# Designing a minibinder against DsbG

The target was the thiol:disulfide interchange protein DsbG from Pseudomonadota.

Target sequence: GKADAPRVIYTFSDPNCPYCHRFWDAARPWVDAGKVQLRHILVGIISEDSPNKAAAILGAPDRSAALLENEHRFERGGIAPAKSVPADVSKTLEDHQMLMLTLGFRGTPGIVVRDGQGGIRKYKGMPQ

Starting binder, 81 residues: DFEKEILSVDPKRVSRKKFKYFFRELQRRLRKIISAAKKAGDEEKASKYKDAFFELLEVYLEYLKTGNFEPFRDLFLRFFR

A model of the two together, with the target as the first chain:
């Protein structure tokens, strides 16, 4: 029922972003319990190969598994970056970055969640 | 004539550039409404239009995946007409 549905959290994230990784890691107990669902809006802005890592994730047969690979391997360099970024992926990453900036975030992570009263909360950096 | 444009455009022919324009204008209006509601202490109105803001994010993401403009138009009608 409605009370059983996980709380959806959108996070603007970069595959190389340490704070994004810390948020992902901190969220594991709630995600594993089915109380939270993270939806990652990828950007490619932290490092030179960030667009290529994002392309590897977005182009994977299972994007959720590719994201998990990047996070589980984060301290070992993350997911292997794609050799090239397809034009449509590059445009998608640009659109995500513009959305992030338009919503008032200066960088990653940008956290967007509904509050308990039908509104929305925005968090810059590491939320509680 | 932003609002007339939203209502008259062929939803199957809204370019990404046009969609970004619509999105930015609507987001700007939402920010103003929310800010004014907060200053007035109107928590119900602030909550209502914050919810519209979250829906706008979801509509943007859906458009990027599918090109479907109708959810944006529906959101506009629900909150601004």
């Amino acid at each position: 029922g409605k009370a059983d549905a996980p709380r959806v959290i959108y996070t603007f994230s970069d595959p190389n972003c340490p704070y994004c990784h810390r948020f992902w890691d901190a969220a594991r107990p709630w995600v594993d319990a089915g109380k939270v669902q993270l939806r990652h809006i990828l950007v490619g802005i932290i490092s030179e190969d960030s667009p290529n890592k994002a392309a590897a994730i977005l182009g994977a047969p299972d994007r959720s598994a590719a994201l998990l690979e990047n996070e589980h391997r984060f301290e070992r360099g993350g997911i292997a970056p794609a050799k090239s970024v397809p034009a449509d992926v590059s445009k998608t990453l640009e659109d995500h970055q513009m959305l992030m900036l338009t919503l008032g975030f200066r960088g990653t992570p940008g956290i967007v969640v509904r509050d308990g009263q039908g509104g929305i909360r925005k968090y810059k950096g590491m939320p509680q | 004539d932003f609002e007339k444009e939203i209502l008259s455009v062929d939803p199957k022919r809204v370019s990404r550039k046009k969609f970004k324009y619509f999105f930015r204008e609507l987001q700007r209006r939402l920010r103003k409404i929310i800010s004014a509601a907060k200053k007035a202490g109107d928590e119900e109105k602030a909550s209502k239009y914050k919810d519209a803001f979250f829906e706008l994010l979801e509509v943007y993401l859906e458009y990027l995946k599918t090109g479907n403009f109708e959810p944006f138009r529906d959101l506009f009608l629900r909150f601004f007409r």

All the structures and binding outcomes below came from computer predictions, and none was measured.

## Binder helices 2 and 3

The first variant, S47H with L64K, scored below the starting design. Both positions lay in binder helix 3, where the mutations enlarged a small polar side chain and put a charge in place of a leucine. Neither design could be placed reliably on DsbG, so contacts offered no explanation. The starting design remained the parent, the best design so far and the base for the next variant.

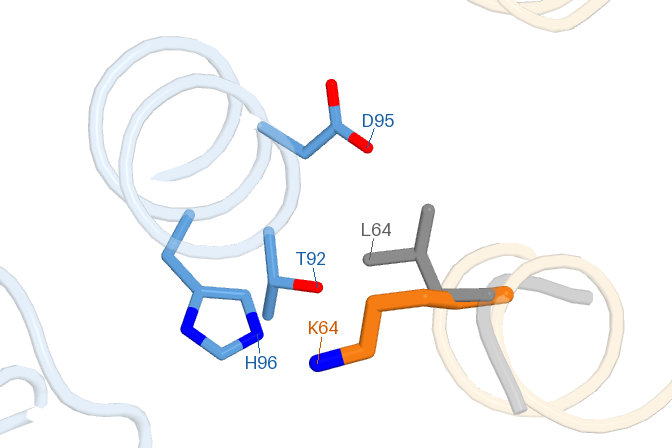
Binder mutation L64K near target T92, D95 and H96, with the old side chain gray, the new one orange and target residues blue. Each close-up shows one of several predicted models, with close polar atoms joined by dashes; the discussion ignores those that don't recur across predictions.

K20E with L61V decreased predicted affinity. This pair reversed a charge in helix 2 and shortened a hydrophobic side chain in helix 3. The binding mode stayed uncertain, leaving the cause open, and both mutations were dropped.

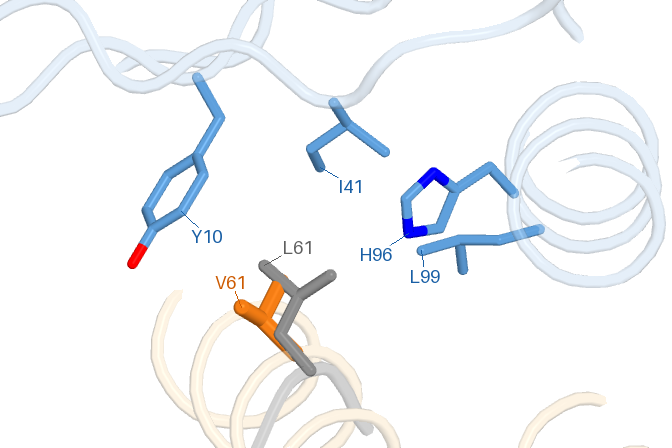
Binder mutation L61V near target Y10, I41, H96 and L99.

Q27L with L57N scored about level with the parent. The model did settle on a placement: L27 in helix 2 grazed target E94 and Q97, while N57 in helix 3 hydrogen-bonded to target Q97 and rested against L101. Those contacts brought no predicted advantage, so the parent stayed.

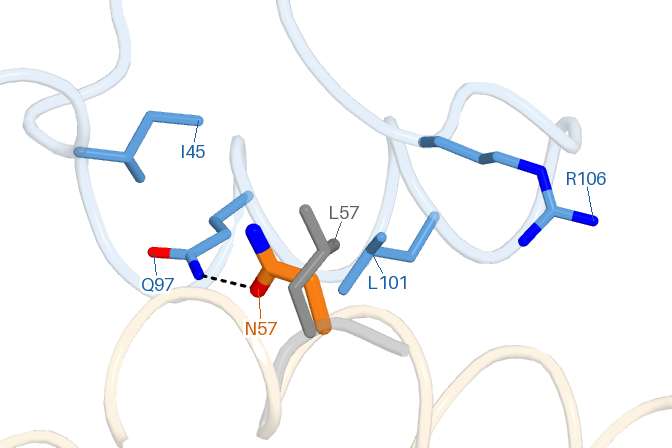
Binder mutation L57N near target Q97 and L101, with the old binder overlaid on the new pose.

The variant carrying R24L and F54A scored below the parent. It removed a positive charge from helix 2 and an aromatic ring from helix 3. With no dependable complex before or after, the loss could not be traced to a contact.

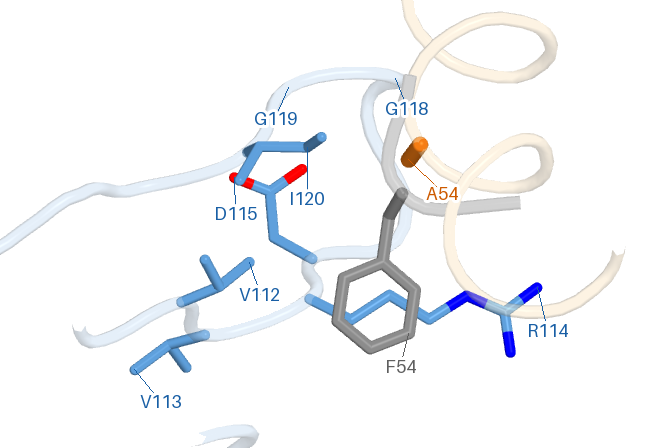
Binder mutation F54A near target V112, R114 and I120.

With K20R and F76Y, predicted affinity increased, and this variant became the parent. The binder now had a defined position, with R20 lying against target M98, close to the acidic D95. Arginine keeps lysine's charge but offers a broad, flat end for packing, which may have suited this target helix. Y76 in helix 4 made no consistent contact with DsbG, although an indirect contribution could not be excluded.

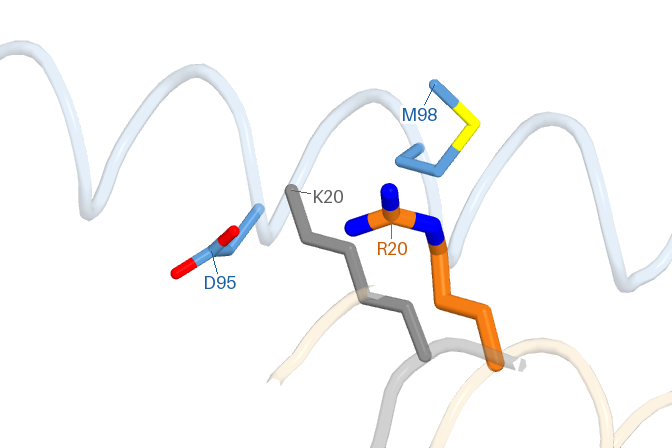
Binder mutation K20R beside target D95 and M98.

## Facing the target's helix and strands

R16K with K65Y scored far below the new parent. Binder R16 had formed a salt bridge with target D95, whereas K65 had no lasting partner on the target. The variant had no trustworthy placement. Lysine is shorter than arginine and has fewer hydrogen-bond donors, so it may have held D95 less well, but the new tyrosine could also have been responsible.

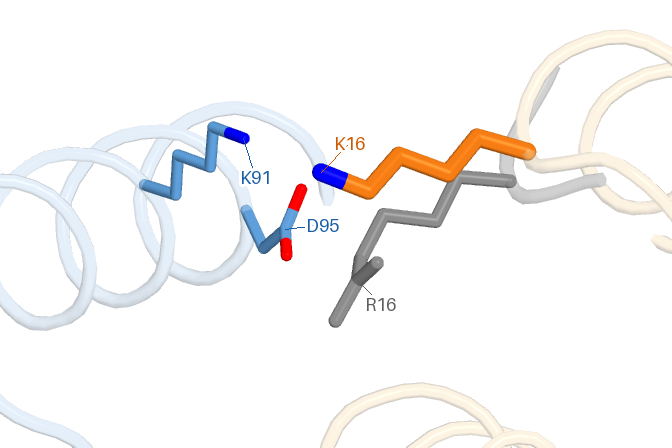
Binder mutation R16K near target K91 and D95, with the variant overlaid on the earlier design's pose.

Predicted affinity decreased for R24P with F54Y. In the parent, R24 only brushed target M98 and T102, while F54 sat against target Y10, V112, V113, R114 and I120. After the mutations the docking became uncertain. Proline tends to disrupt a helix, and tyrosine would bring a hydroxyl into a largely nonpolar patch, so either was a plausible cause.

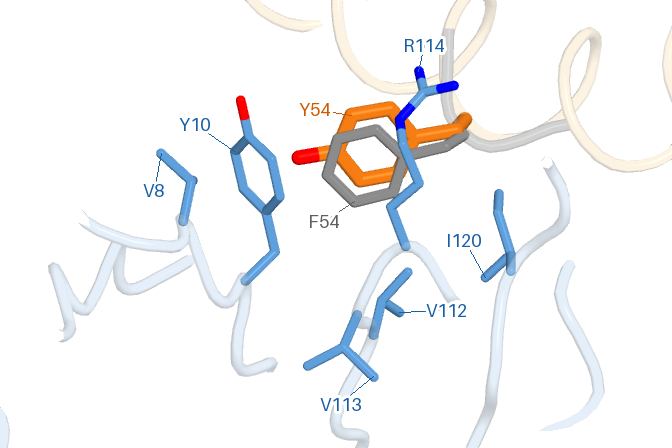
Binder mutation F54Y among target Y10, V112, V113, R114 and I120.

K50L with Y60L caused a large decrease in predicted affinity. Binder K50 had touched the target loop at G119, and Y60 had leaned on L99 of the target helix. Neither leucine's contacts could be assigned, because the model no longer settled on a binding mode. Losing the tyrosine's reach and hydroxyl may have mattered, but its effect was not separated from that of K50L.

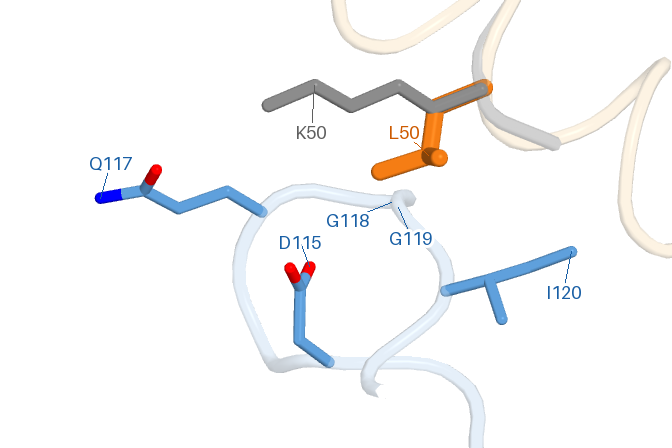
Binder mutation K50L near target G118, G119 and I120, with the variant overlaid on the earlier design's pose.

D51N with F53A produced a large increase in predicted affinity, and both were carried forward. Binder D51 had made a salt bridge with target R114 and a backbone hydrogen bond with G118; N51 only skimmed G118, G119 and I120. The bulky F53 had pressed against target I120, whereas A53 met L103.

The whole binder shifted as well. Its R20 moved from target M98 to K91 and D95, its F23 left T102 for D95, and its R16 lost the salt bridge with D95. Removing the ring may have let the helices seat more snugly, although D51N could have shared in the effect. Evidently, a design could give up salt bridges and still score much higher.

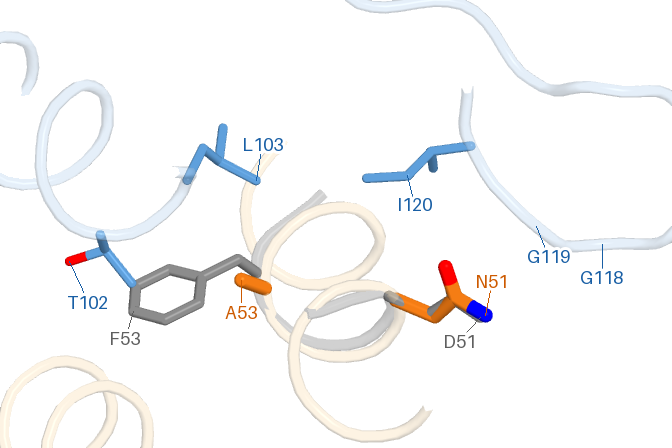
Binder mutations D51N and F53A near target L103, G118, G119 and I120, with the old binder overlaid on the new pose.

## The strand patch around target Y10 and V112

F54R with L61V scored far below this parent. Binder F54 had nestled among target Y10, V112, R114 and I120, but R54 kept only I120 from that group and touched L103 instead. V61 still reached Y10, as L61 had. Arginine probably made a poor substitute for a hydrophobic ring, particularly beside the positive R114. Binder K65 also came close to target R39, another potentially repulsive pairing.

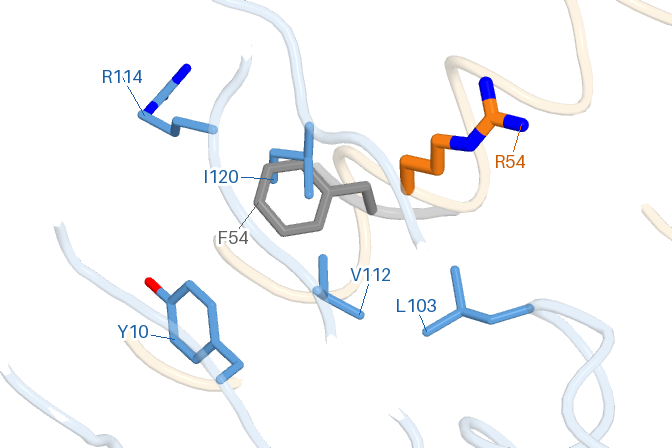
Binder mutation F54R with target Y10, L103, V112, R114 and I120.

Predicted affinity also decreased sharply with F54H and E55K. Like arginine, H54 contacted target L103 and I120 and lost Y10, V112 and R114. Binder E55 had lightly touched target R114, while K55 found no regular partner. The pattern suggested that a smaller, more polar ring could not replace phenylalanine, though reversing a charge near R114 may have added to the cost.

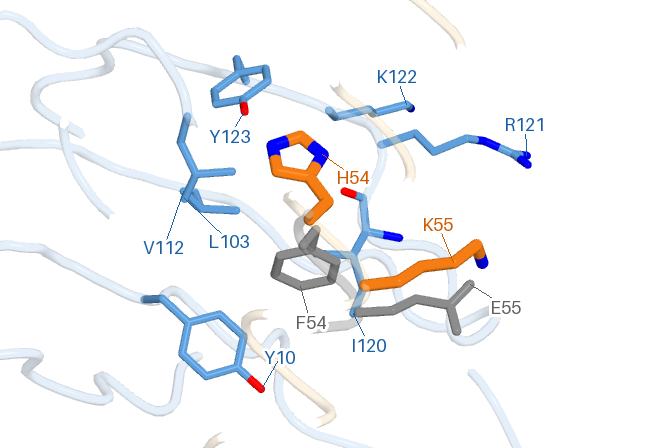
Binder mutations F54H and E55K near target Y10, L103, V112 and I120.

## The polar contacts, from target D95 to K122

R24Y with K50E scored above the parent and replaced it. Binder R24 had formed salt bridges with target E94 and D95 and touched M98. Y24 kept the M98 contact, lay against D95, and hydrogen-bonded to D95 and to the backbone at E94 and D95. Binder R20 picked up a salt bridge with E94.

In helix 3, K50 had sat near the equally positive target K122, and E50 turned that pairing into a salt bridge. Binder N51 gained a hydrogen bond to the backbone of target G118. Against these gains, binder Y60 lost a hydrogen bond to target H96, and binder K38 approached K122. Both the tyrosine's fit and the charge reversal could plausibly have helped.

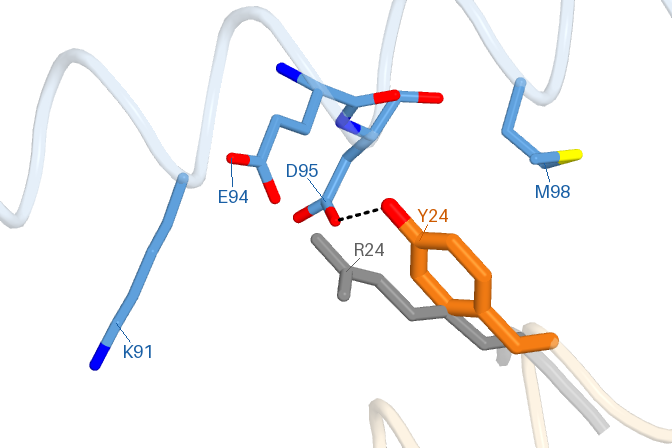
Binder mutation R24Y beside target K91, E94, D95 and M98.

For R31Y with E58D, predicted affinity decreased steeply. Binder R31 had lain against target T102 and hydrogen-bonded to it, while E58 touched Y10 and formed a salt bridge with R114. The variant could not be docked with confidence. Aspartate keeps the charge but is a carbon shorter and may have fallen short of R114; a rigid tyrosine may equally have fitted badly at T102.

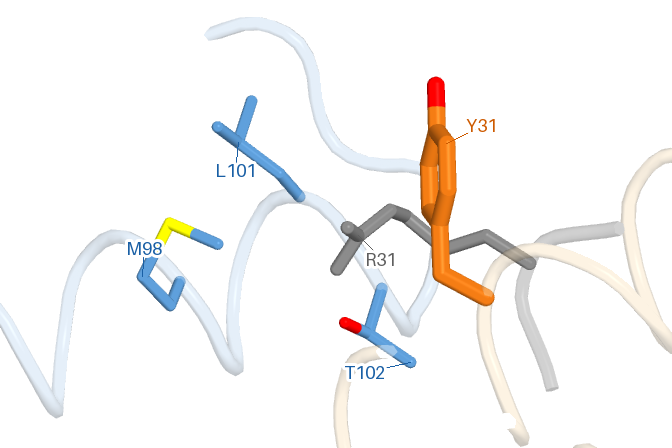
Binder mutation R31Y near target M98, L101 and T102.

E58L with Y60F scored far below the parent, too. Leucine removed the charge that had paired with target R114. Phenylalanine removed the hydroxyl from Y60, which had hydrogen-bonded to target D95 and fitted against D95, H96 and L99. The placement again became unreliable. Although both replacements could still offer nonpolar surface, the result suggested that at least one of those polar groups mattered.

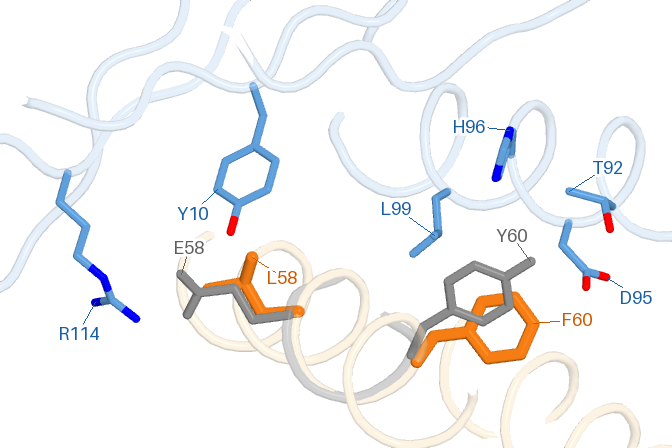
Binder mutations Y60F and E58L near target Y10, D95, H96, L99 and R114, with the variant overlaid on the earlier design's pose.

Q27A with E50M left predicted affinity essentially unchanged, and the parent was kept. Binder Q27 had touched target M98, L99 and T102, hydrogen-bonding to T102 and the L99 backbone; A27 retained only M98. M50 traded the K122 salt bridge for packing against target L103 and K122.

New contacts may have offset the losses: binder R16 hydrogen-bonded to target T92, F23 reached M98, and A53 reached T102. Binder K38 also no longer sat close to target K122. In this combination, neither Q27's hydrogen bonds nor E50's salt bridge was indispensable.

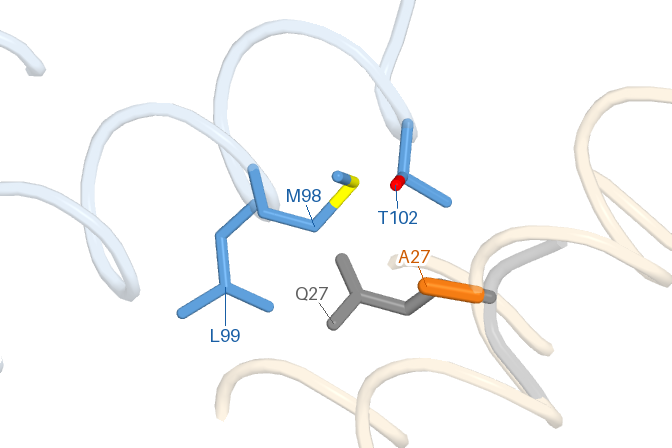
Binder mutation Q27A beside target M98, L99 and T102.

Y24H with F54Q brought a large decrease in predicted affinity. H24 kept a hydrogen bond to target D95 and contact with M98, but lost the tyrosine's backbone hydrogen bonds. Q54 touched target L103 and I120 and gave up Y10, V112 and R114, just as arginine and histidine had. The binder's E50 salt bridge and N51 hydrogen bond disappeared too. The recurring pattern pointed toward position 54, although a cost from Y24H could not be ruled out.

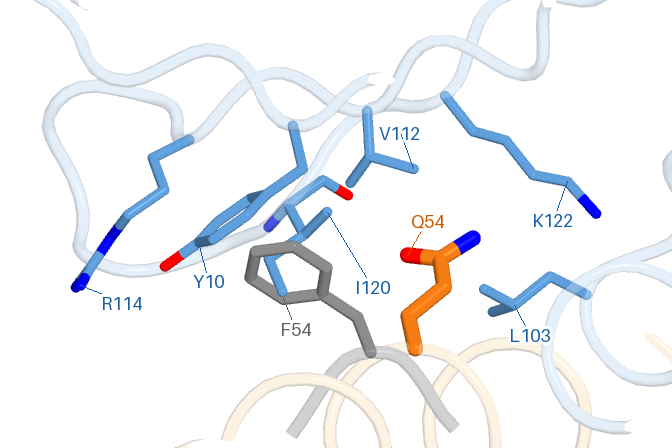
Binder mutation F54Q with target Y10, L103, V112, R114 and I120.

## The complex as a whole

The best design carried K20R, R24Y, K50E, D51N, F53A and F76Y. It scored far above the starting design and had a confidently predicted interface.

Its sequence: DFEKEILSVDPKRVSRKKFRYFFYELQRRLRKIISAAKKAGDEEKASKYENAAFELLEVYLEYLKTGNFEPFRDLYLRFFR

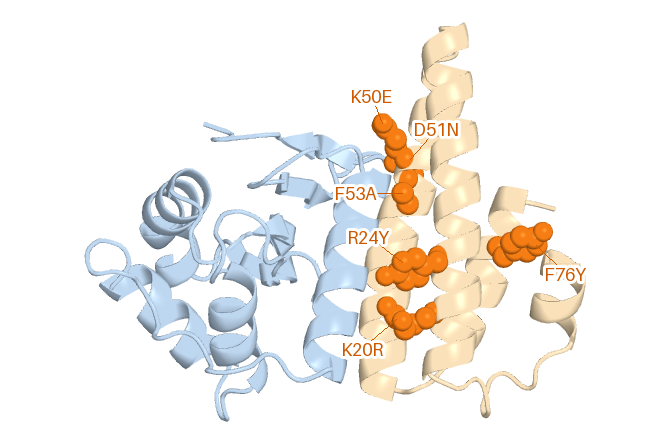
The whole final complex, with the target pale blue, the binder pale orange and side chains that differ from the start shown as orange spheres.

## What DsbG wants from a binder

The predictions favored a hydrophobic center on binder helix 3. F54 fitted against target Y10, V112, R114 and I120, with L57 and L61 covering Y10 and I41. Every variant replacing F54 scored lower, though each carried a second mutation. Next door, the models favored a small A53 facing target L103, introduced together with a neutral N51 beside the G118 loop.

Along the target helix, they favored side chains combining packing with polar bonds: binder R20 at E94 and D95, and tyrosines at 24 and 60 around D95. Binder F23 added nonpolar contact with target L99, and R31 bonded to T102. Over the strands, a full-length glutamate at binder position 58 paired with target R114. Positions 27 and 50 looked more tolerant, since alanine and methionine together scored about as well as glutamine and glutamate.

Because all mutations came in pairs, the cautions remain inferences. The predictions argued against polar, charged or tiny replacements for F54, a bulky ring at 53, a positive charge facing target K122 from position 50, and shortening or removing the polar groups at 58 and 60.